# Side-chain requirements for a minibinder against a Treponema NUDIX protein

A surface that mixes charged, polar and nonpolar groups poses a chemical problem: a binder must cover the nonpolar parts while compensating any polar group that it removes from water. Here, a 66-residue helical minibinder faced such a site on a NUDIX domain-containing protein from Treponema.

Target sequence: MNVCCVKTEDLDKKIVKTTGSFLLSFENVFKNKKIYWIERSQAETDENYKQLIPYIMMTDGHGRFACYLRHGNEKRLHGLYSCGIGGHIDEVDKAGTIMETVKNGMYRELSEELKNFQKEKISLEYRGIINEVKTKVGLVHIGLVFFARCLEGYLPEPADELAGLEWKSIDEIKKLKKEFWSDLALGLI

Starting binder: MLERFYEAAQEPTAESLAELGRLFDAASPEEQKKMRYQARDVIMHQPFEDYEENPAFFQEVERRFL

Folding the sequences together gives this model.
Amino acid sequence: MNVCCVKTEDLDKKIVKTTGSFLLSFENVFKNKKIYWIERSQAETDENYKQLIPYIMMTDGHGRFACYLRHGNEKRLHGLYSCGIGGHIDEVDKAGTIMETVKNGMYRELSEELKNFQKEKISLEYRGIINEVKTKVGLVHIGLVFFARCLEGYLPEPADELAGLEWKSIDEIKKLKKEFWSDLALGLI
Amino acid sequence: MLERFYEAAQEPTAESLAELGRLFDAASPEEQKKMRYQARDVIMHQPFEDYEENPAFFQEVERRFL
Repeated sequence: MNVCCVKTEDLDKKIVKTTGSFLLSFENVFKNKKIYWIERSQAETDENYKQLIPYIMMTDGHGRFACYLRHGNEKRLHGLYSCGIGGHIDEVDKAGTIMETVKNGMYRELSEELKNFQKEKISLEYRGIINEVKTKVGLVHIGLVFFARCLEGYLPEPADELAGLEWKSIDEIKKLKKEFWSDLALGLI
Repeated sequence: MLERFYEAAQEPTAESLAELGRLFDAASPEEQKKMRYQARDVIMHQPFEDYEENPAFFQEVERRFL
């Protein structure tokens, strides 16, 4: 299976060498960049490429964001909070522009994680980029942070992976022990 | 097996690493491939304060299993 990547060398060195969040427009990051479809086992270790990973923060529009425990069905596992839904962009998502390709991947991921997902009741808003260079996994990924805003009256119902999903204020989220990408994404709220 | 990686991250000791290593070395090539993805999952989704508290442990996980 091939995943959507950009060449590391084609990204701004300040982004690729920095752990942080970046309030940069999608065009400023990806204008005139080529997309490469790299076999996943290669992409996981080849630091010449960064896999594009949408990181979708669902908001109720009232200052709360959806948070869940990764592997939260296991009572004895280390429960790690996440405030983002994400995954790889696959070749099936390919479209005429990079943004359309990314949105296809996001809608596919949301449809997998939410029961009876109604995409017309969600608006997607690009927020910026997250990157980290502290782990070898971070060196082969770049996060594309989006808000998924629930339109009035729509409350998505979680599927299995998001079982136990809770809506939390920003202050509550800051206190959680959570995955590093959730911490970085807070910089784009 | 994913549980074993997360449990080791909660008790980041040489004994935890050695146990993971024994399980990995005894596993079939197909199971080893699965274990590599599980190790990546732990690295990607761990809180960063855990890395900062025990950098040698997580660096060894990266070296051995990634």

All structures and binding outcomes came from prediction, and none from measurement. Each variant was built from and compared with the reference, the best design up to that point. Substitutions always refer to the binder.

## The central helix and adjoining loop

The variant M44S/F48D ranked far worse than the starting design. Met44 had rested against the target's Val137, His141 and Trp181, and Phe48 against its Lys134 and Phe180. No reliable pose emerged with serine and aspartate in their place. The loss of nonpolar surface was a likely cause, although the two effects could not be separated.

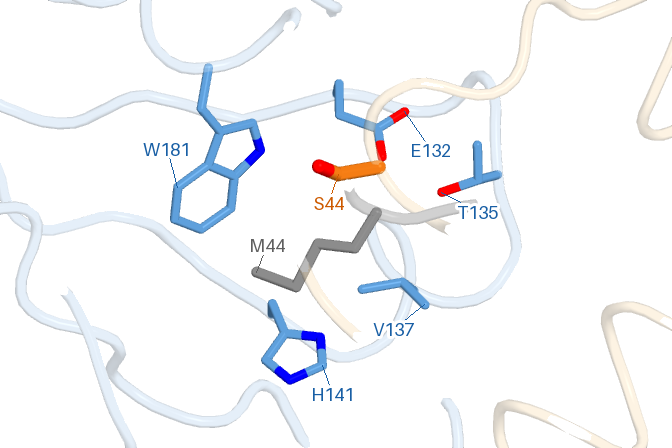
The M44S site, with the old side chain in gray, the new one in orange and target residues, including Val137, His141 and Trp181, in blue. In every panel, a dashed line is a polar contact in that particular model; the description keeps to bonds found in a majority of the models.

P47W/F48Y was predicted to weaken binding severely. Pro47 had lain against Leu80, Lys177 and Lys178 of the target, next to the contacts of Phe48, and the variant could not be placed with confidence. Tryptophan may have crowded the site or altered the loop, while the tyrosine hydroxyl may have fitted poorly near target Phe180.

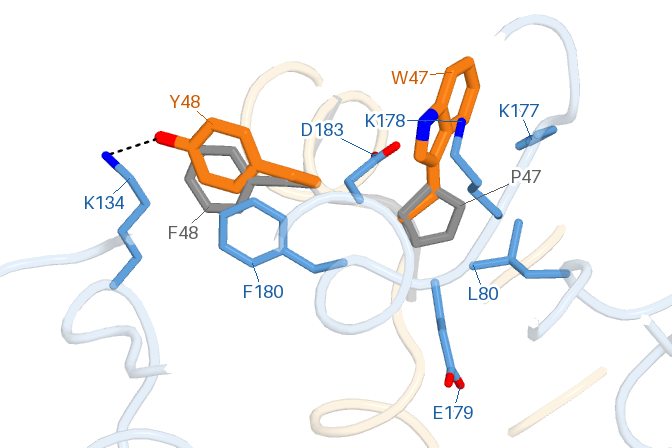
P47W/F48Y beside target Leu80, Lys134, Lys177, Lys178 and Phe180.

The calculation disfavored L2T/R40H. Leu2 had only grazed target His71, whereas binder Arg40 had contacted target Val137 and formed a salt bridge with target Glu44. The new pose was uncertain, but a shorter, mostly neutral histidine would be a poor replacement in that ion pair, making R40H the more plausible cause.

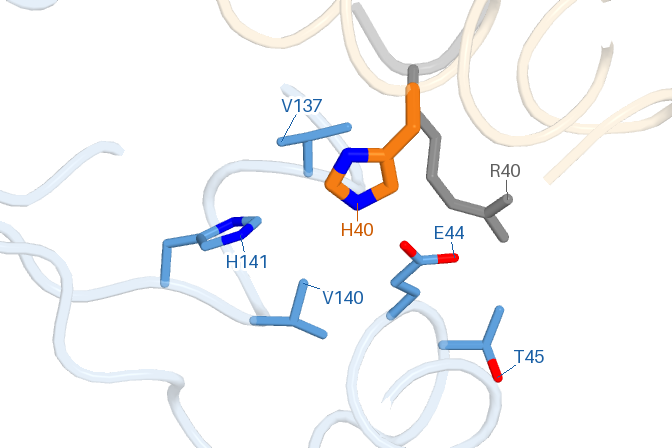
R40H with target Glu44, Val137 and His141.

E30A left the ranking essentially unchanged and was not retained. Neither glutamate nor alanine made a persistent target contact. Elsewhere, Met44 lost contact with target His141 and His45 lost its hydrogen bond to target Glu179, at no evident net cost.

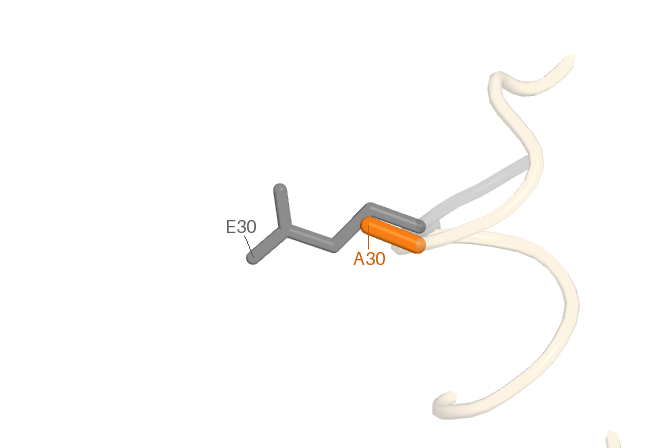
The E30A site, with no target residue near enough to be drawn.

Q46L was predicted to strengthen binding and became the reference. Both glutamine and leucine at this loop position made a backbone-to-backbone hydrogen bond with target Phe180, an interaction that needs no side-chain atoms. The contacts therefore did not explain the gain.

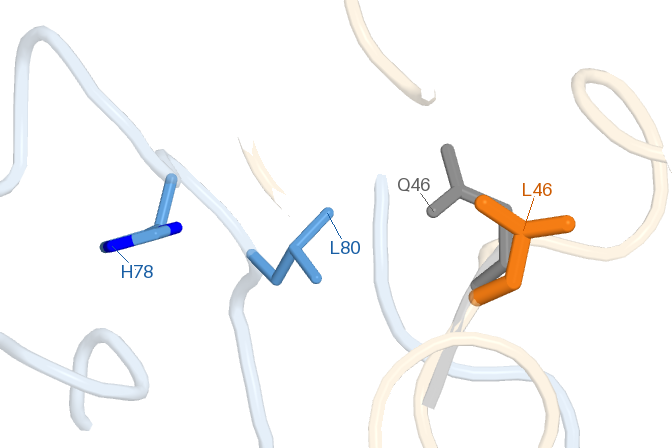
Q46L near target His78 and Leu80.

On this new background, Q10F/H45N ranked much worse. Gln10, in the first helix, had touched target Leu77 and His78, while His45 had leaned on target Arg70 and hydrogen-bonded to it. Without a dependable pose, either the bulk of phenylalanine or the loss of the histidine ring remained a possible explanation.

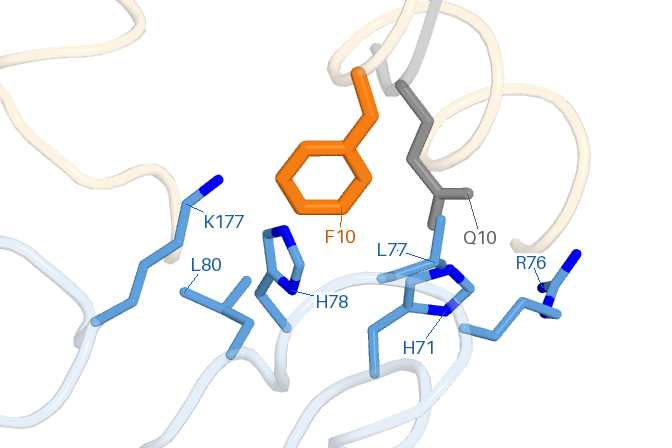
Q10F among target His71, Arg76, Leu77 and His78.

## Contacts around target Lys134 to Val137

The calculation favored L66I, which was carried forward. The terminal leucine had brushed target Thr45, Lys136 and Val137, and isoleucine made similarly faint contact with Thr45 and Val137. Binder Tyr6 also lost a hydrogen bond to target His71. None of these changes accounted for the improvement.

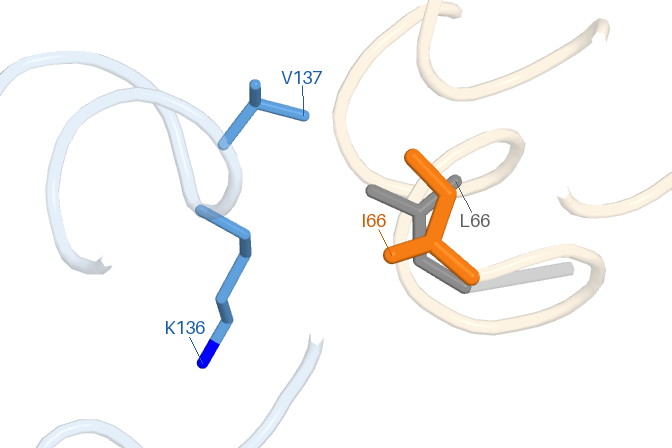
L66I beside target Lys136 and Val137.

E62L sharply diminished predicted binding. Glu62, in the last helix, had lain across target Thr135 and Lys136 and hydrogen-bonded to the backbone of the latter. Leucine has no side-chain oxygen to accept such a bond, and the variant yielded no trustworthy pose, suggesting that this polar contact helped to anchor the helix.

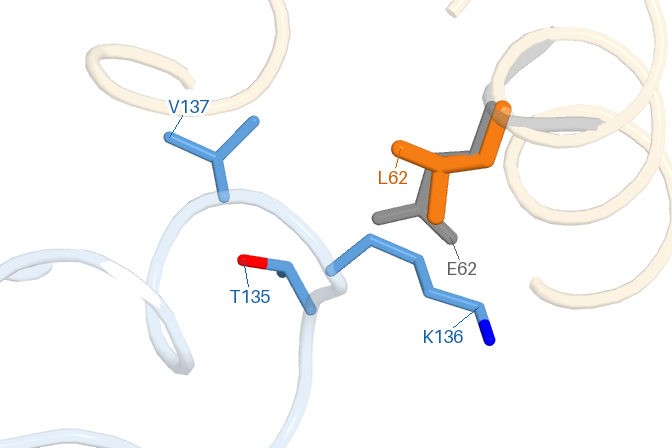
E62L laid onto the earlier design's pose, with target Thr135, Lys136 and Val137.

Y37K/F48M ranked better, and both substitutions entered the reference. Tyr37 had contacted and hydrogen-bonded to the target's Arg40, whereas Lys37 found no lasting partner. Met48, in the fourth helix, preserved the contacts of phenylalanine with target Lys134 and Phe180, and binder Glu52 gained a salt bridge to that lysine. Flexible, nonpolar methionine may have accommodated this pairing, but neither substitution was tested alone.

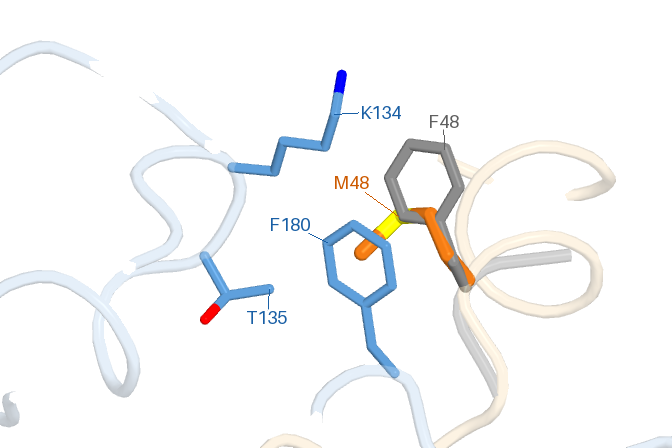
F48M with target Lys134, Thr135 and Phe180.

## Contacts around target Arg70, Arg76 and Phe180

H45D was strongly disfavored by the calculation. His45, at the end of the central helix, had hydrogen-bonded to target Arg70 and rested against both it and Glu179. Aspartate gained a salt bridge to Arg70 and a hydrogen bond to target His71, but placed a negative charge near Glu179. Leu46 also lost its backbone bond to target Phe180, and Glu49 its contact with target Lys177. Repulsion and disturbance of the loop apparently outweighed the new interactions.

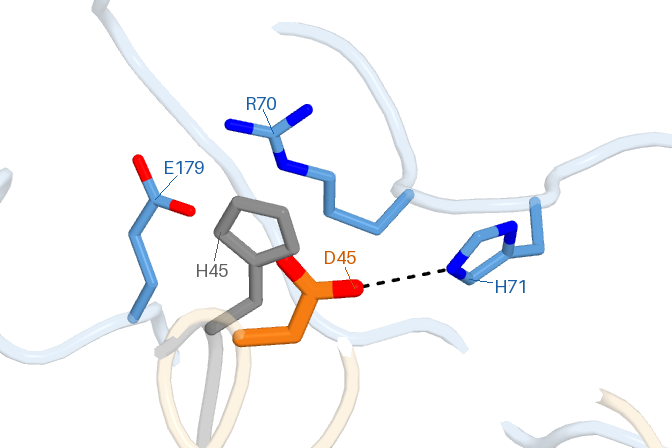
H45D among target Arg70, His71 and Glu179.

Predicted binding was also much weaker with E7D/M48R. The shorter Asp7 lost the salt bridge that Glu7 had made with target Arg76. Arg48 stayed against target Phe180 and paired with target Glu132, but left Lys134. Despite some gains nearby, the backbone bond to Phe180 moved from Leu46 to His45, while Tyr6 and Pro47 lost contact with target Leu80 and Lys178, respectively. Either substitution could have been responsible.

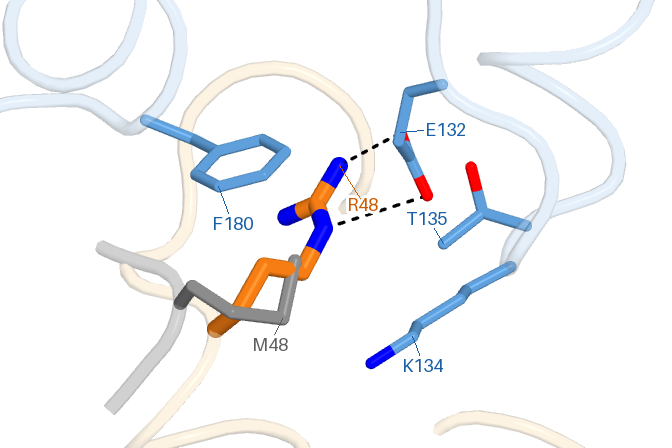
M48R with target Glu132, Lys134 and Phe180.

E7Y/H45N ranked far worse than the reference. It removed both the charge that paired with target Arg76 and the ring that lay against target Arg70 and Glu179, and no convincing pose resulted. Both variants containing Asn45 had now fared poorly, which cast suspicion on that substitution without isolating it.

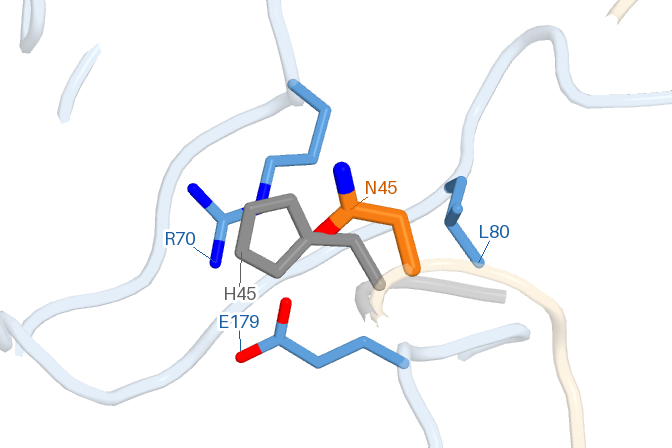
H45N near target Arg70, Leu80 and Glu179.

E3S had little effect on predicted binding and was not adopted. Glu3 had formed a salt bridge with target Arg76 and touched target Leu77, but also sat near the like charge of target Glu74. Serine made no steady contact, while binder Leu2 settled against Glu74 and Leu77. The losses and gains may simply have balanced.

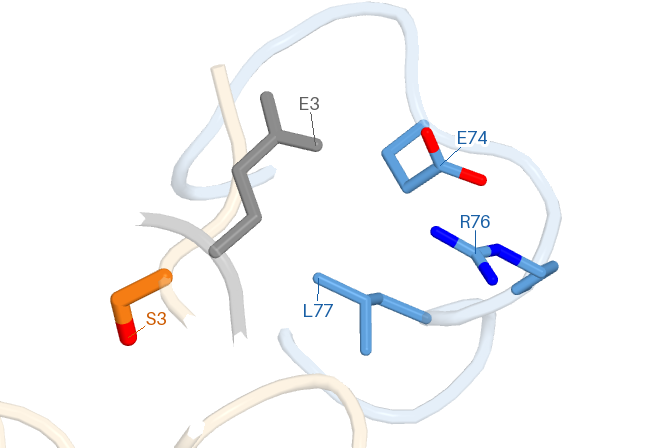
E3S beside target Glu74, Arg76 and Leu77.

## The Val137 patch and its surroundings

I66F ranked about level with the reference, so isoleucine stayed. Phenylalanine made fuller contact with target Val137 and reached Lys136, but binder Arg40 lost contact with Val137, as did Glu62 with target Thr135. The larger side chain seemed to redistribute packing without improving it.

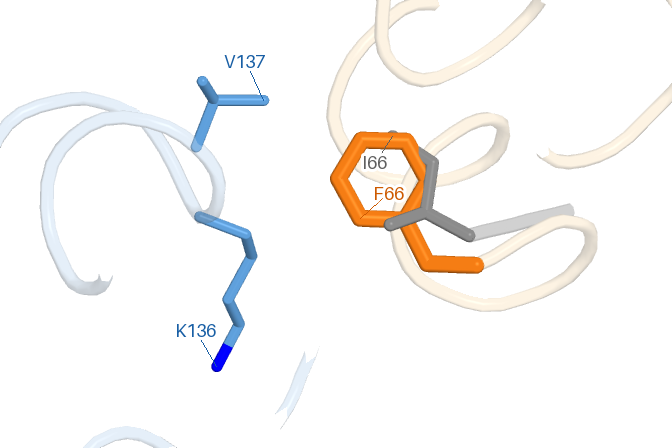
I66F with target Lys136 and Val137.

R40W/H45E was predicted to diminish binding greatly. Trp40 reached target Ile53, His88, Val137 and His141 but gave up the salt bridge to Glu44, and Glu45 only skimmed the former partners of histidine. The binder shifted, taking Ile43 off target Thr135 and Val137 and Tyr6 off target Leu80. Lys37 gained a salt bridge to target Glu161, but binder Arg36 approached the like charge of target Arg40. The new contacts apparently could not replace the original arrangement.

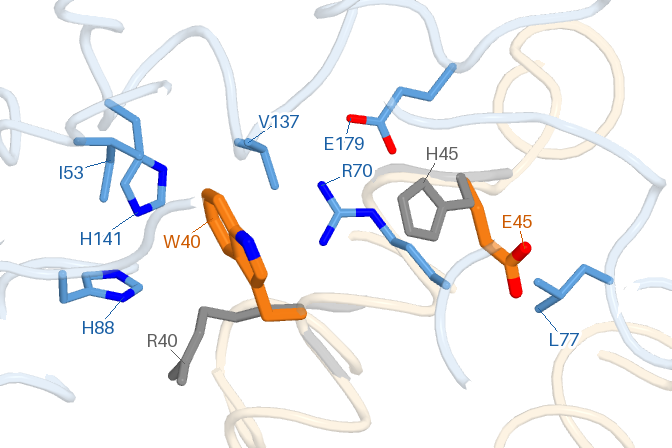
R40W/H45E with the old binder laid onto the new pose, near target Ile53, Arg70, His88, Val137 and Glu179.

The calculation heavily disfavored Y51D/E62H. Tyr51 and Glu62 had both rested on target Thr135, with Glu62 also bonding to the backbone of target Lys136. The variant's placement was unresolved. Its outcome agreed with that of E62L, although removal of the aromatic ring at position 51 may also have contributed.

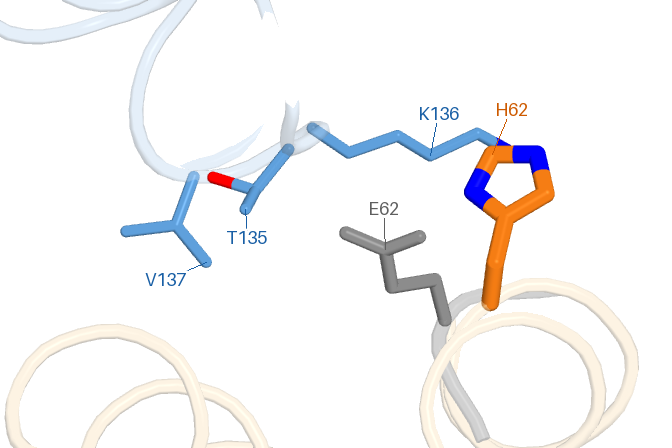
E62H laid onto the earlier design's pose, beside target Thr135, Lys136 and Val137.

M48Q/I66L ranked much worse. Gln48 kept contact with target Phe180 but lost Lys134, while Leu66, like isoleucine, scarcely reached target Val137. Tyr6 left target Leu80, though Met44 regained target His141 and Glu62 added a bond to the backbone of Val137. A polar amide probably suited position 48 less than methionine did, but the variant also reversed an earlier favorable substitution.

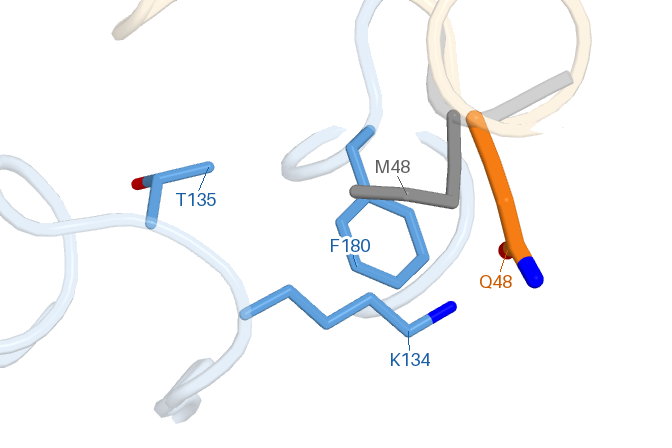
M48Q with target Lys134, Thr135 and Phe180.

## Requirements of the interface

The best design carried Y37K/Q46L/F48M/L66I. It ranked far better than the start, and its interface was predicted with confidence.

Final binder: MLERFYEAAQEPTAESLAELGRLFDAASPEEQKKMRKQARDVIMHLPMEDYEENPAFFQEVERRFI

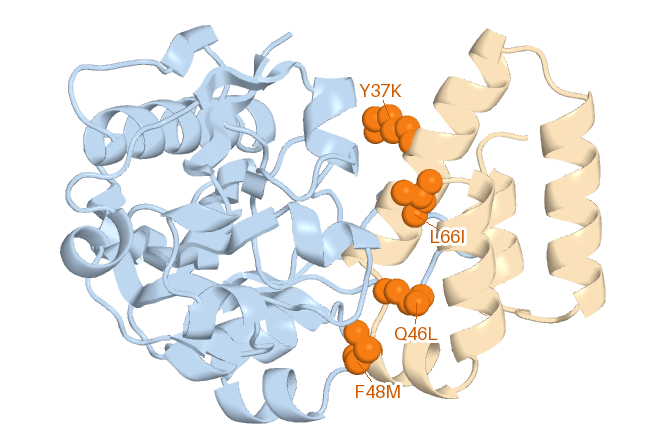
The whole final complex, with the target in pale blue, the binder in pale orange and side chains that differ from the start as orange spheres.

The predictions favored a largely nonpolar center, with binder Ile43, Met44 and Tyr51 covering target Thr135, Val137 and Trp181, and a nonpolar residue such as Met48 against target Lys134 and Phe180. In the loop, Leu46 bonded to the backbone of Phe180 and Pro47 met target Lys177 and Lys178. Leucine was preferred to glutamine at position 46, and isoleucine to leucine at position 66, for reasons the contacts left open.

Around this center, the calculation favored well-placed polar groups: histidine at 45 between target Arg70 and Glu179, glutamate at 62 to accept a bond from the backbone of target Lys136 and, on less direct evidence, arginine at 40 opposite target Glu44. Binder Glu7, Asp50 and Glu52 complemented target Arg76, Lys177 and Lys134, while positions 3 and 30 tolerated smaller side chains.

The clearest changes to avoid were aspartate at 45 and loss of the carboxylate at 62. Paired substitutions also argued against polar or charged residues at 44 and 48, and against tryptophan at 40 or 47. Added salt bridges or bulk brought no predicted benefit when they displaced the central contacts.